# Editing an antibody Fv against Replication factor A protein 3

The target was Replication factor A protein 3 from Mucorales, possibly a single domain of it.

Target sequence: MDKPTPRINSSLREKYIGQTVRVIGKLVSLSGDTAVLESTDNGQILVHVNGESRWGTDYIEVIGQVEPDFTLKEFKTTNLGNDFS

Starting Fv: VH: DVQLQESGPSLVKPSQTLSLTCSVTGDSIRYGIWSWIRKFPGNRLEYMGYVYSAEHIEYNPSLKSRISITRDTSKNQYYLDLNSVTTEDTATYYCANFYLKYWGQGTLVTVSA VL: DIVLTQSPATLSVTPGNSVSLSCRASQSVRNFLHWYQQKSHESPRLLIKFATSLESGIPSRFSGSGSGTDFTLSINSVETEDFGMYFCQQSSSFPFTFGGGTKLEIK

The two are predicted to dock like this:
């Protein structure tokens, strides 16, 4: 049985390098294969998106791997709507 | 609170390299995205680029062959180098965070023979 | 590059009156459109983010509307401290770009 994917914010990325995590954030930029999310702690996370993701709302959950430079390599996104608390 | 401060020369000769430093206090630059913007005479603003890490830097294509943005996390500073300047590079240069909420005070750089 | 066209270039107003400033994008920027004020000898100041969200500390007489390509900054009952330059900026596509600005001045 696989362990649950941890949910982290931007400040915890260093602790989870190499691991798959989930991050909730507000989409602040999406250009080409790069997105920027504002995490719940107001830190900015650069996300390397895959070409199949559909980013349709302001608030997104991203499942991805934390890279050594704190970039998140995205595996999956889930749209959370345009008003999230 | 986060504060940014530009420093560097106010006068640069054509063909030289313009080099500026942004000093950041109140937050670590290690975890964020940091920008350079310039404002030309006549109120035109240009987003020059940003740095996130050694592996993730974006430059405005109009400047790509001339611009370098780097950082030093131990000094909590990041830098702009603009090579081969001309008088058309005369502008007020700002450092700012990615959202452009926190801005430095700006530094006027004049390129003149 | 996405071009942002601001109009009018200059807007003269008597304090107490209300104004609207336009920003039109050359292609859709969704809601990734932000508004800044810049007074003489100051750095730009963020007013509105994501087309409609008022930044903390900004007076409620400022508001933003629009999505896609057509955006409006509204100032209800202009005050003397509101005079200066106003810029829109998009973060939808790199390179991020600014509008040419609207100068708000006393009539």
């Amino acid at each position: 049985m696989d362990k649950p994917t941890p949910r982290i914010n931007s400040s915890l990325r260093e602790k989870y390098i190499g691991q798959t995590v989930r991050v909730i954030g507000k989409l602040v930029s999406l250009s080409g294969d790069t997105a920027v999310l504002e995490s719940t702690d107001n830190g900015q996370i650069l996300v390397h998106v895959n070409g199949e993701s559909r980013w349709g709302t302001d608030y997104i959950e991203v499942i991805g791997q934390v890279e050594p430079d704190f970039t998140l390599k995205e595996f999956k996104t889930t749209n959370l709507g345009n008003d999230f608390s | 609170d986060v504060q940014l401060q530009e420093s560097g020369p106010s006068l640069v000769k054509p063909s030289q390299t313009l080099s500026l430093t942004c000093s950041v206090t109140g937050d670590s630059i290690r975890y964020g995205i940091w920008s350079w913007i310039r404002k030309f005479p006549g109120n035109r603003l240009e987003y020059m680029g940003y740095v996130y890490s050694a592996e993730h830097i974006e430059y405005n294509p109009s400047l790509k062959s001339r611009i370098s943005i780097t950082r030093d996390t131990s000094k909590n500073q990041y830098y702009l180098d603009l090579n081969s300047v001309t008088t058309e590079d005369t502008a007020t240069y700002y450092c700012a965070n990615f959202y452009l909420k926190y801005w430095g005070q700006g530094t006027l750089v004049t390129v003149s023979a | 590059d996405i071009v942002l066209t601001q109009s009018p270039a200059t807007l003269s107003v008597t304090p107490g009156n209300s104004v609207s400033l336009s920003c039109r994008a050359s292609q859709s920027v969704r809601n990734f459109l932000h508004w800044y004020q810049q007074k003489s000898h100051e750095s730009p100041r963020l007013l509105i983010k994501f087309a409609t969200s008022l930044e903390s500390g900004i007076p409620s007489r400022f508001s933003g509307s629009g999505s896609g390509t057509d955006f409006t900054l509204s100032i209800n009952s202009v005050e003397t401290e509101d005079f200066g330059m106003y810029f829109c900026q998009q973060s939808s596509s790199f390179p991020f770009t600014f509008g040419g600005g609207t100068k708000l001045e006393i009539k």

Every structure and outcome here came from computation, and none from an assay. Numbering runs sequentially along each chain, without an antibody scheme. Binder residues are marked heavy or light, and all others belong to the target.

The site centred on strands bearing Leu27, Val28, Leu30, Val36, Glu38, Gln44 and Leu46. The heavy chain also reached Asp69, Phe70, Thr71 and the helical Arg13 and Glu14, while the light chain met a loop carrying Trp55 and Asp58. Each candidate was made from, and compared with, the best design so far, called the parent.

## Candidate 1

Heavy p.Ile33Thr and p.Tyr50Ile with light p.Phe94Gln were predicted to weaken binding greatly. In the parent, heavy Ile33 (CDR-H1) rested against Val36 and Gln44, heavy Tyr50 (CDR-H2) grazed Thr34 and Leu46, and the backbone of light Phe94 (CDR-L3) hydrogen-bonded to Ser31. The candidate could not be placed reliably, and no single edit could be blamed.

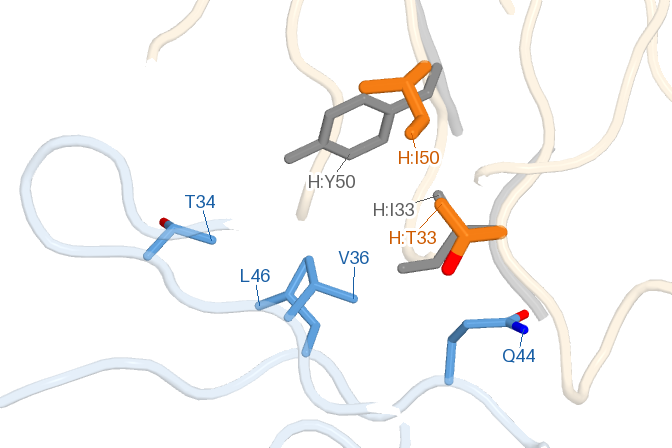
Heavy p.Ile33Thr and p.Tyr50Ile laid onto the parent's pose, with old side chains gray, new ones orange, and target Thr34, Val36, Gln44 and Leu46 blue. Only one of the repeated predictions is pictured each time, with dashes for its possible hydrogen bonds; the text counts only contacts that most of the models share.

## Candidate 2

Our model estimated that light p.Ser92Gln left binding about the same. This CDR-L3 serine had only brushed Leu30 and Ser31, and glutamine merely brushed Leu30, so the longer polar side chain apparently added nothing. The parent was kept.

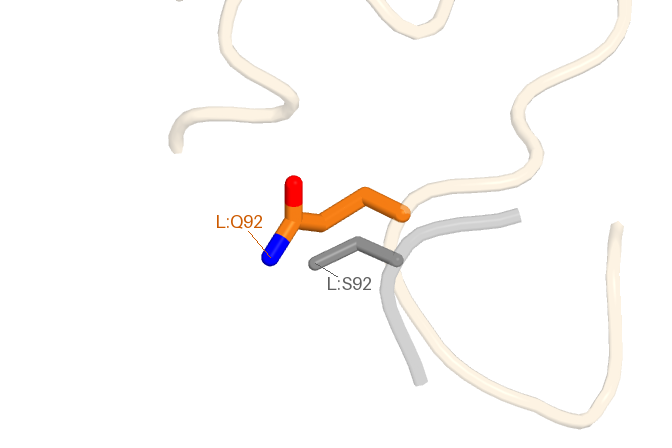
Light p.Ser92Gln, with no target residue near enough to draw.

## Candidate 3

Under heavy p.Arg30Leu, predicted affinity moved downward. The CDR-H1 arginine had formed a salt bridge with Glu14 and leaned on Phe70. Leucine cannot pair with a carboxylate, a plausible reason for the loss, although its pose was uncertain.

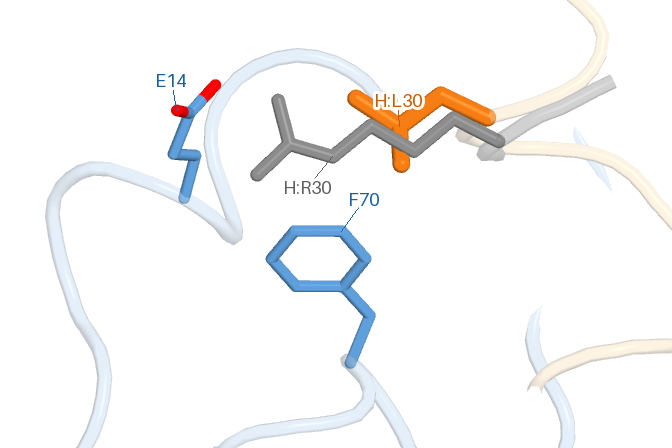
Heavy p.Arg30Leu beside target Glu14 and Phe70.

## Candidate 4

Adding heavy p.Arg30Tyr and light p.Phe96Gln was expected to make binding much weaker. No dependable pose emerged. The charge facing Glu14 was again removed, but light Phe96 (CDR-L3), though it only skimmed Ser29, may also have mattered.

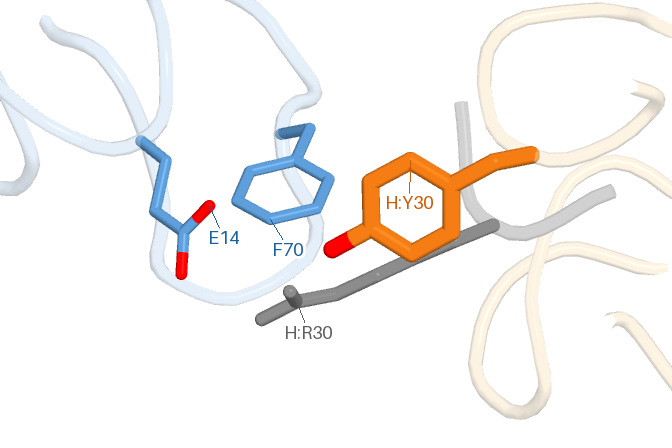
Heavy p.Arg30Tyr beside target Glu14 and Phe70.

## Candidate 5

The computed guess was that heavy p.Tyr99His left binding essentially unchanged. The CDR-H3 tyrosine had lain against Val28, Glu38 and Gln44 and hydrogen-bonded to Glu38. Histidine, also a polar ring, did similar work, touching Val28 and Gln44 and hydrogen-bonding to Glu38 and Gln44. It was not retained.

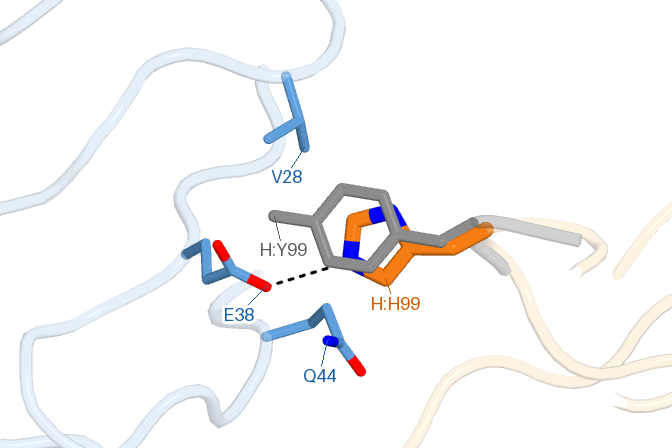
Heavy p.Tyr99His among target Val28, Glu38 and Gln44.

## Candidate 6

Heavy p.Tyr99Ser with light p.Ser92Pro was predicted to weaken binding sharply, and the pose was unresolved. Serine gave up the ring beside Val28, Glu38 and Gln44. Proline, which restricts the backbone and lacks an amide hydrogen, may have distorted CDR-L3 near Leu30.

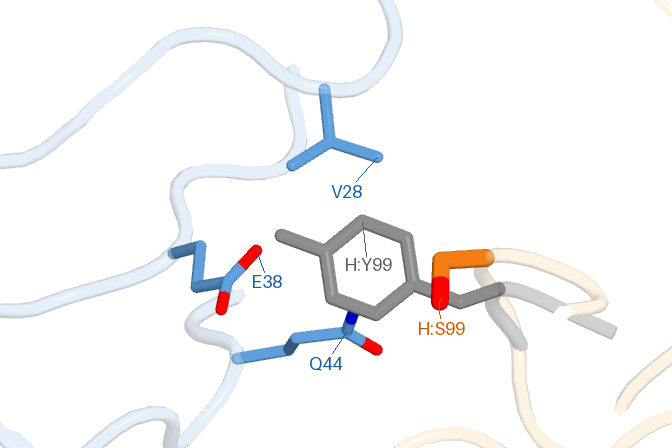
Heavy p.Tyr99Ser near target Val28, Glu38 and Gln44.

## Candidate 7

Our model estimated that heavy p.Ser53Arg and p.His56Tyr with light p.Phe32Thr greatly diminished binding. In CDR-H2, heavy Ser53 and His56 had both hydrogen-bonded to Asp69, the histidine also engaging Leu46 and Thr71. Light Phe32 (CDR-L1) had covered Leu27. Larger residues may have crowded CDR-H2, but there was no trustworthy pose to confirm this.

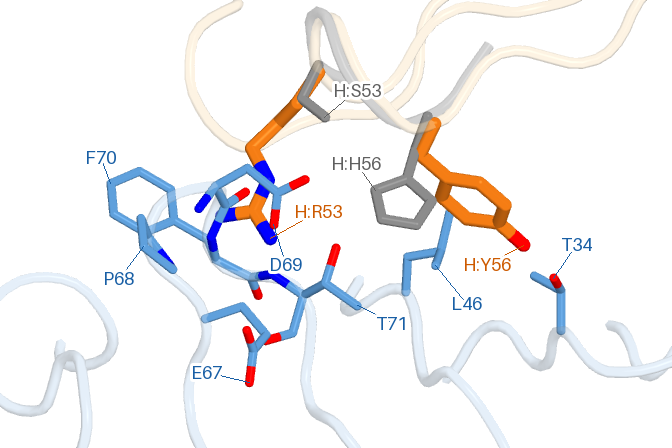
Heavy p.His56Tyr and p.Ser53Arg laid onto the parent's pose near target Leu46, Asp69, Phe70 and Thr71.

## Candidate 8

Under heavy p.Tyr52Phe and p.Tyr99Asn with light p.Phe96Ala, predicted affinity fell. Heavy Tyr52 (CDR-H2) had nestled against Leu46, Phe70 and Thr71 while hydrogen-bonding to Arg13 and the Phe70 backbone. Phenylalanine lacks its hydrogen-bonding hydroxyl, but the other edits removed rings near Val28 and Ser29, and an uncertain pose left the cause open.

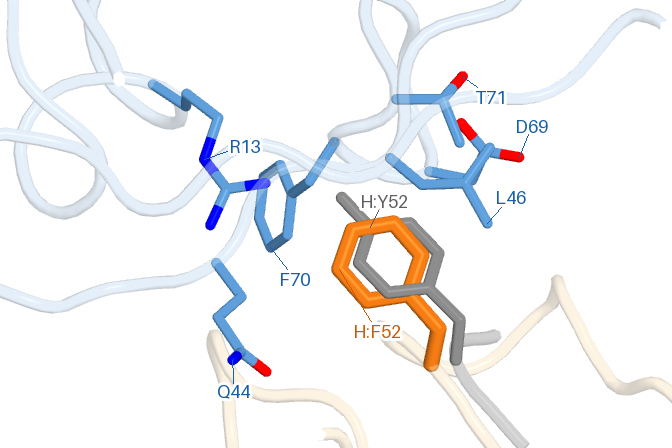
Heavy p.Tyr52Phe among target Arg13, Leu46, Phe70 and Thr71.

## Candidate 9

Adding heavy p.Tyr31Gly and p.Phe98Leu was expected to make little difference to binding. Heavy Gly31 (CDR-H1) kept the backbone hydrogen bond to Arg13 but lost the tyrosine's contacts with Glu14 and Phe70. Heavy Leu98 (CDR-H3) held Val36 but released Val28 and Ser29, and heavy His56 lost its bond to Asp69. These contacts seemed dispensable, though the parent stayed.

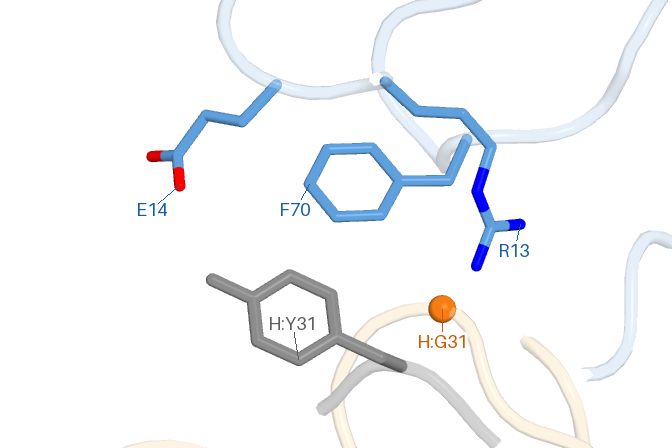
Heavy p.Tyr31Gly near target Arg13, Glu14 and Phe70.

## Candidate 10

The prediction was that heavy p.Glu55Arg with light p.Phe32Arg and p.Ser92Ile strengthened binding. In CDR-H2, heavy Arg55 replaced an acid near Asp69 and formed salt bridges with Glu67 and Asp69. Light Arg32 still lay on Leu27, but also bonded to its backbone, touched Val28 and paired with Asp58. Light Ile92 turned a glancing contact with Leu30 into a hydrogen bond between backbones.

Elsewhere, light Arg30 and Lys49 gained salt bridges with Asp58 and Glu38 respectively, while heavy Phe98 left Ser29 and light Phe94 lost its Ser31 bond. A better match to the acidic surface probably helped, though no edit was isolated. This candidate became the parent.

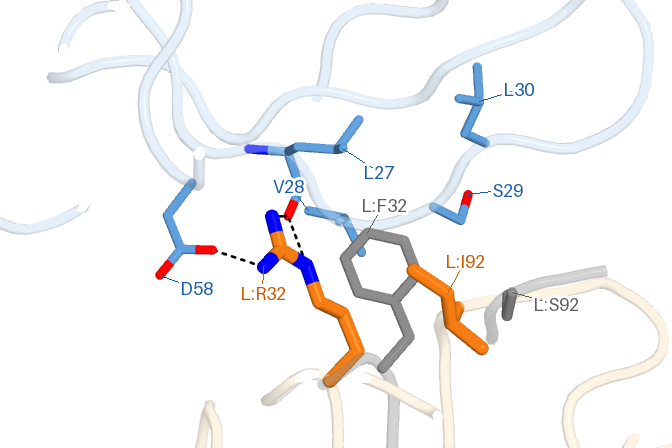
Light p.Phe32Arg and p.Ser92Ile beside target Leu27, Val28, Leu30 and Asp58.

## Candidate 11

Light p.Arg30Gln, p.Arg32Phe and p.Phe50Glu were predicted to weaken binding severely. Both CDR-L1 arginines had paired with Asp58, and light Phe50 (CDR-L2) had rested on Lys26 and Val28. No reliable pose remained, perhaps because removing positive charges and adding an acid suited this surface poorly.

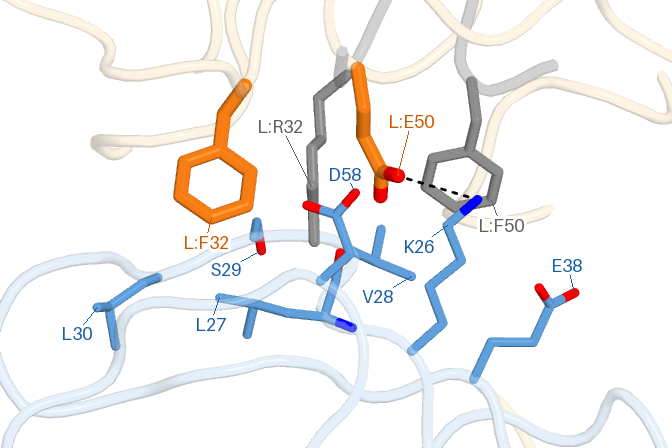
Light p.Arg32Phe and p.Phe50Glu near target Lys26, Leu27, Val28, Glu38 and Asp58.

## Candidate 12

Our model estimated that heavy p.Arg55Tyr and p.Tyr99Gly hardly changed binding. Heavy Tyr55 gave up the bridges to Glu67 and Asp69, and heavy Gly99 traded ring packing for a backbone bond to Gln44. Other losses included the bridge from light Arg30 to Asp58. Neither replaced side chain appeared essential, although opposing effects could have cancelled. The parent stood.

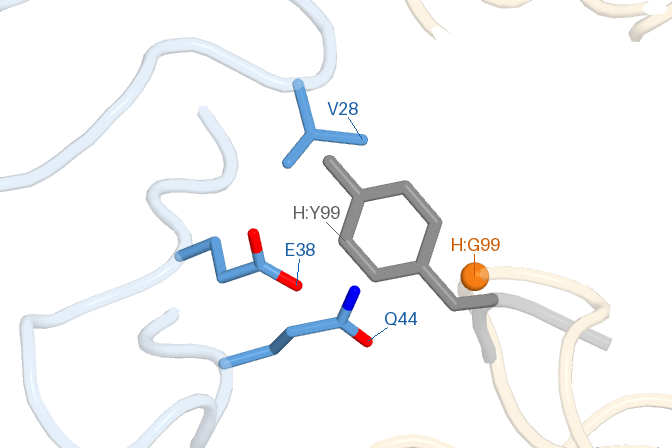
Heavy p.Tyr99Gly near target Val28, Glu38 and Gln44.

## Candidate 13

Under heavy p.Tyr99Thr, predicted affinity moved upward. Threonine kept only Gln44 among the tyrosine's partners. Heavy Phe98 shifted from Gln44 to Val28 and light Phe94 regained its Ser31 bond, while light Arg30 and Lys49 lost their salt bridges. A compact residue may have let its neighbours settle, but the contacts did not clearly explain the gain. The edit was carried forward.

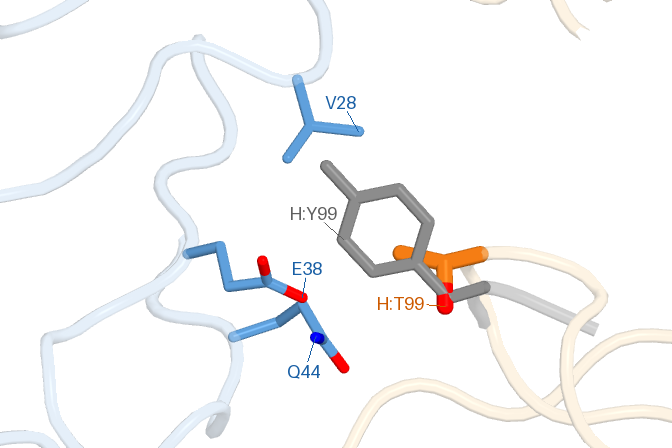
Heavy p.Tyr99Thr near target Val28, Glu38 and Gln44.

## Candidate 14

Adding heavy p.Tyr52His and light p.Ile92Tyr was expected to make binding weaker. Histidine kept Leu46 and Thr71 but no longer engaged Arg13 or Phe70, and light Tyr92 lost the backbone bond to Leu30. Light-chain bonds to Trp55 and Ser31 also vanished, although light Arg30 regained Asp58. Either edit could have been responsible.

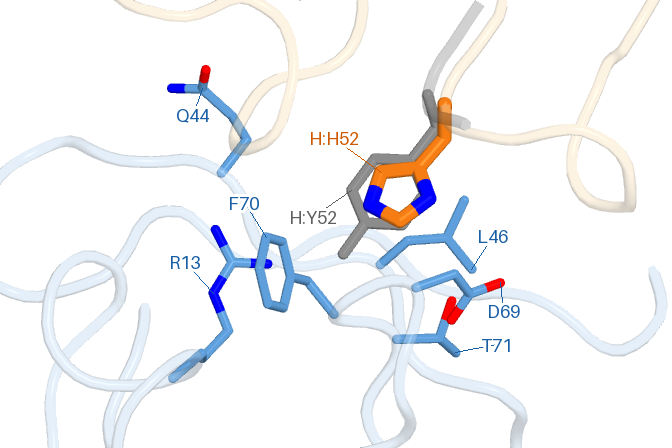
Heavy p.Tyr52His among target Arg13, Leu46, Phe70 and Thr71.

## Candidate 15

The computed expectation was that light p.Asn31Arg and p.Ser93Thr strengthened binding. In CDR-L1, arginine turned a hydrogen bond with Asp58 into a salt bridge. In CDR-L3, threonine skimmed Leu30 and Ser31 just as serine had. The charge pair offered a plausible explanation, but the edits were not tested apart. Both entered the parent.

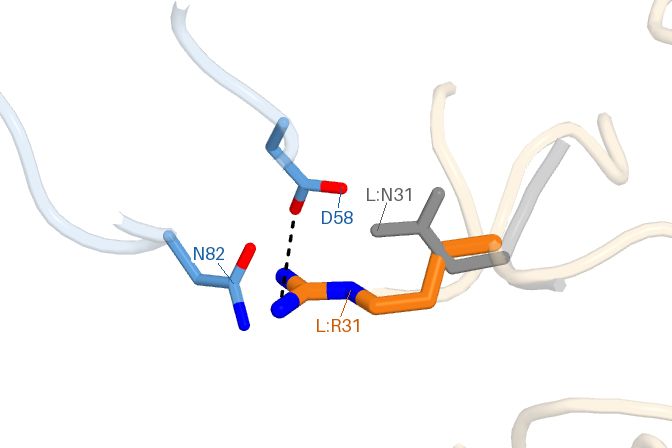
Light p.Asn31Arg beside target Asp58 and Asn82.

## Candidate 16

Heavy p.Tyr52Ser and p.Ser53Gly with light p.Arg31Ile were predicted to weaken binding. Heavy Ser52 lost the tyrosine's hydrogen bonds and scarcely reached Leu46 and Thr71, while heavy Gly53 loosened contact with Asp69. Light Ile31 touched Asp58 but could not pair with its charge. Each loss may have contributed.

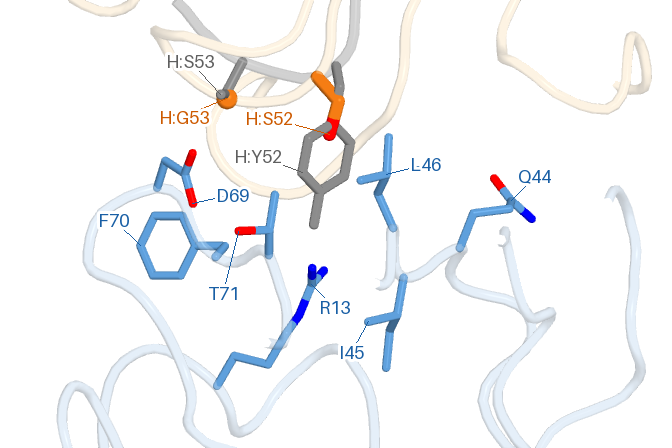
Heavy p.Tyr52Ser and p.Ser53Gly near target Arg13, Leu46, Asp69, Phe70 and Thr71.

## Candidate 17

Our model estimated that heavy p.Arg55Met with light p.Ile92Ser greatly diminished binding. Heavy Arg55 by now only grazed Asp69, as did methionine. Light Ser92 lost the backbone bond to Leu30, and light Arg30, Arg31 and Arg32 lost their Trp55 bond, Asp58 bridge and Val28 packing respectively. This suggested, without proving, that isoleucine helped seat the light chain.

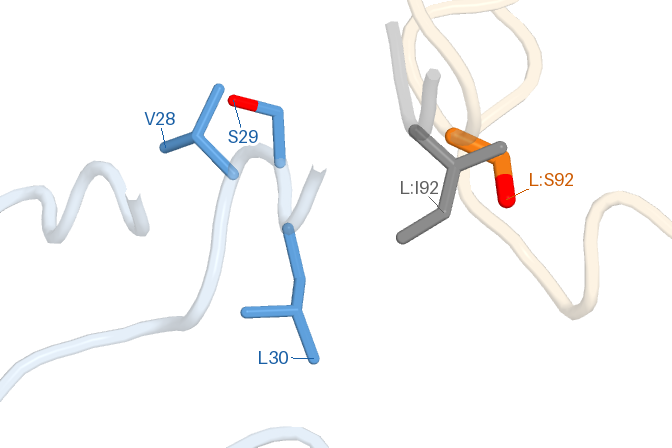
Light p.Ile92Ser beside target Val28, Ser29 and Leu30.

## Candidate 18

Under heavy p.Arg30Met and p.Thr99Asp with light p.Arg30Leu, predicted affinity dropped steeply. Heavy Met30 kept Phe70 but lost the Glu14 bridge, and light Leu30 lost the bond to the Trp55 backbone. Where threonine had touched Gln44, heavy Asp99 put a negative charge near Glu38, probably adding repulsion.

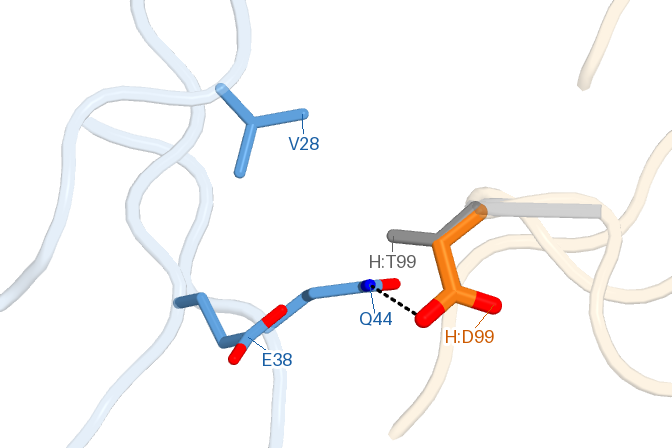
Heavy p.Thr99Asp near target Val28, Glu38 and Gln44.

## The final design and what the target favored

Candidate 15 was best overall, with predicted binding far better than the start. It carried heavy p.Glu55Arg and p.Tyr99Thr, plus light p.Asn31Arg, p.Phe32Arg, p.Ser92Ile and p.Ser93Thr.

Final Fv: VH: DVQLQESGPSLVKPSQTLSLTCSVTGDSIRYGIWSWIRKFPGNRLEYMGYVYSARHIEYNPSLKSRISITRDTSKNQYYLDLNSVTTEDTATYYCANFTLKYWGQGTLVTVSA VL: DIVLTQSPATLSVTPGNSVSLSCRASQSVRRRLHWYQQKSHESPRLLIKFATSLESGIPSRFSGSGSGTDFTLSINSVETEDFGMYFCQQSITFPFTFGGGTKLEIK

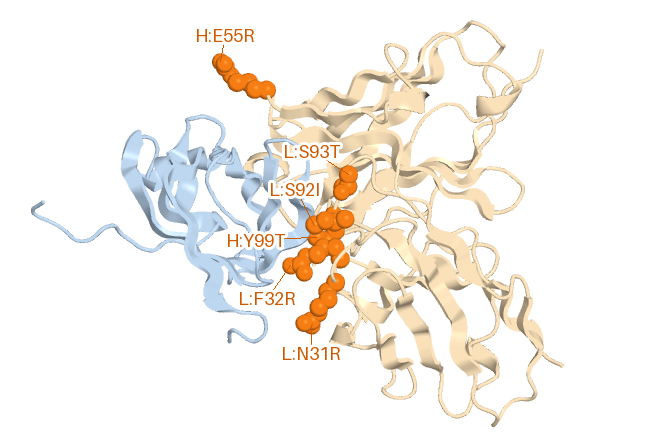
The final complex, with the target pale blue, the binder pale orange and the changed side chains as orange spheres.

The predictions favored positive charge facing the target's acids: heavy Arg30 at Glu14, and light Arg31 and Arg32 at Asp58, with light Arg30 bonding to the Trp55 backbone. They also favored heavy Tyr52 for combining ring packing with hydrogen bonds, light Phe50 against Lys26 and Val28, and light Ile92 with its backbone paired to Leu30. Most of these preferences were inferred from grouped edits.

Compact, neutral threonine did best at heavy position 99, while heavy positions 31, 55 and 98 appeared more tolerant. The predictions argued against stripping the arginines facing Glu14 and Asp58, replacing heavy Tyr52 or light Ile92, enlarging heavy Ser53 and His56, or placing acids near Val28 and Glu38.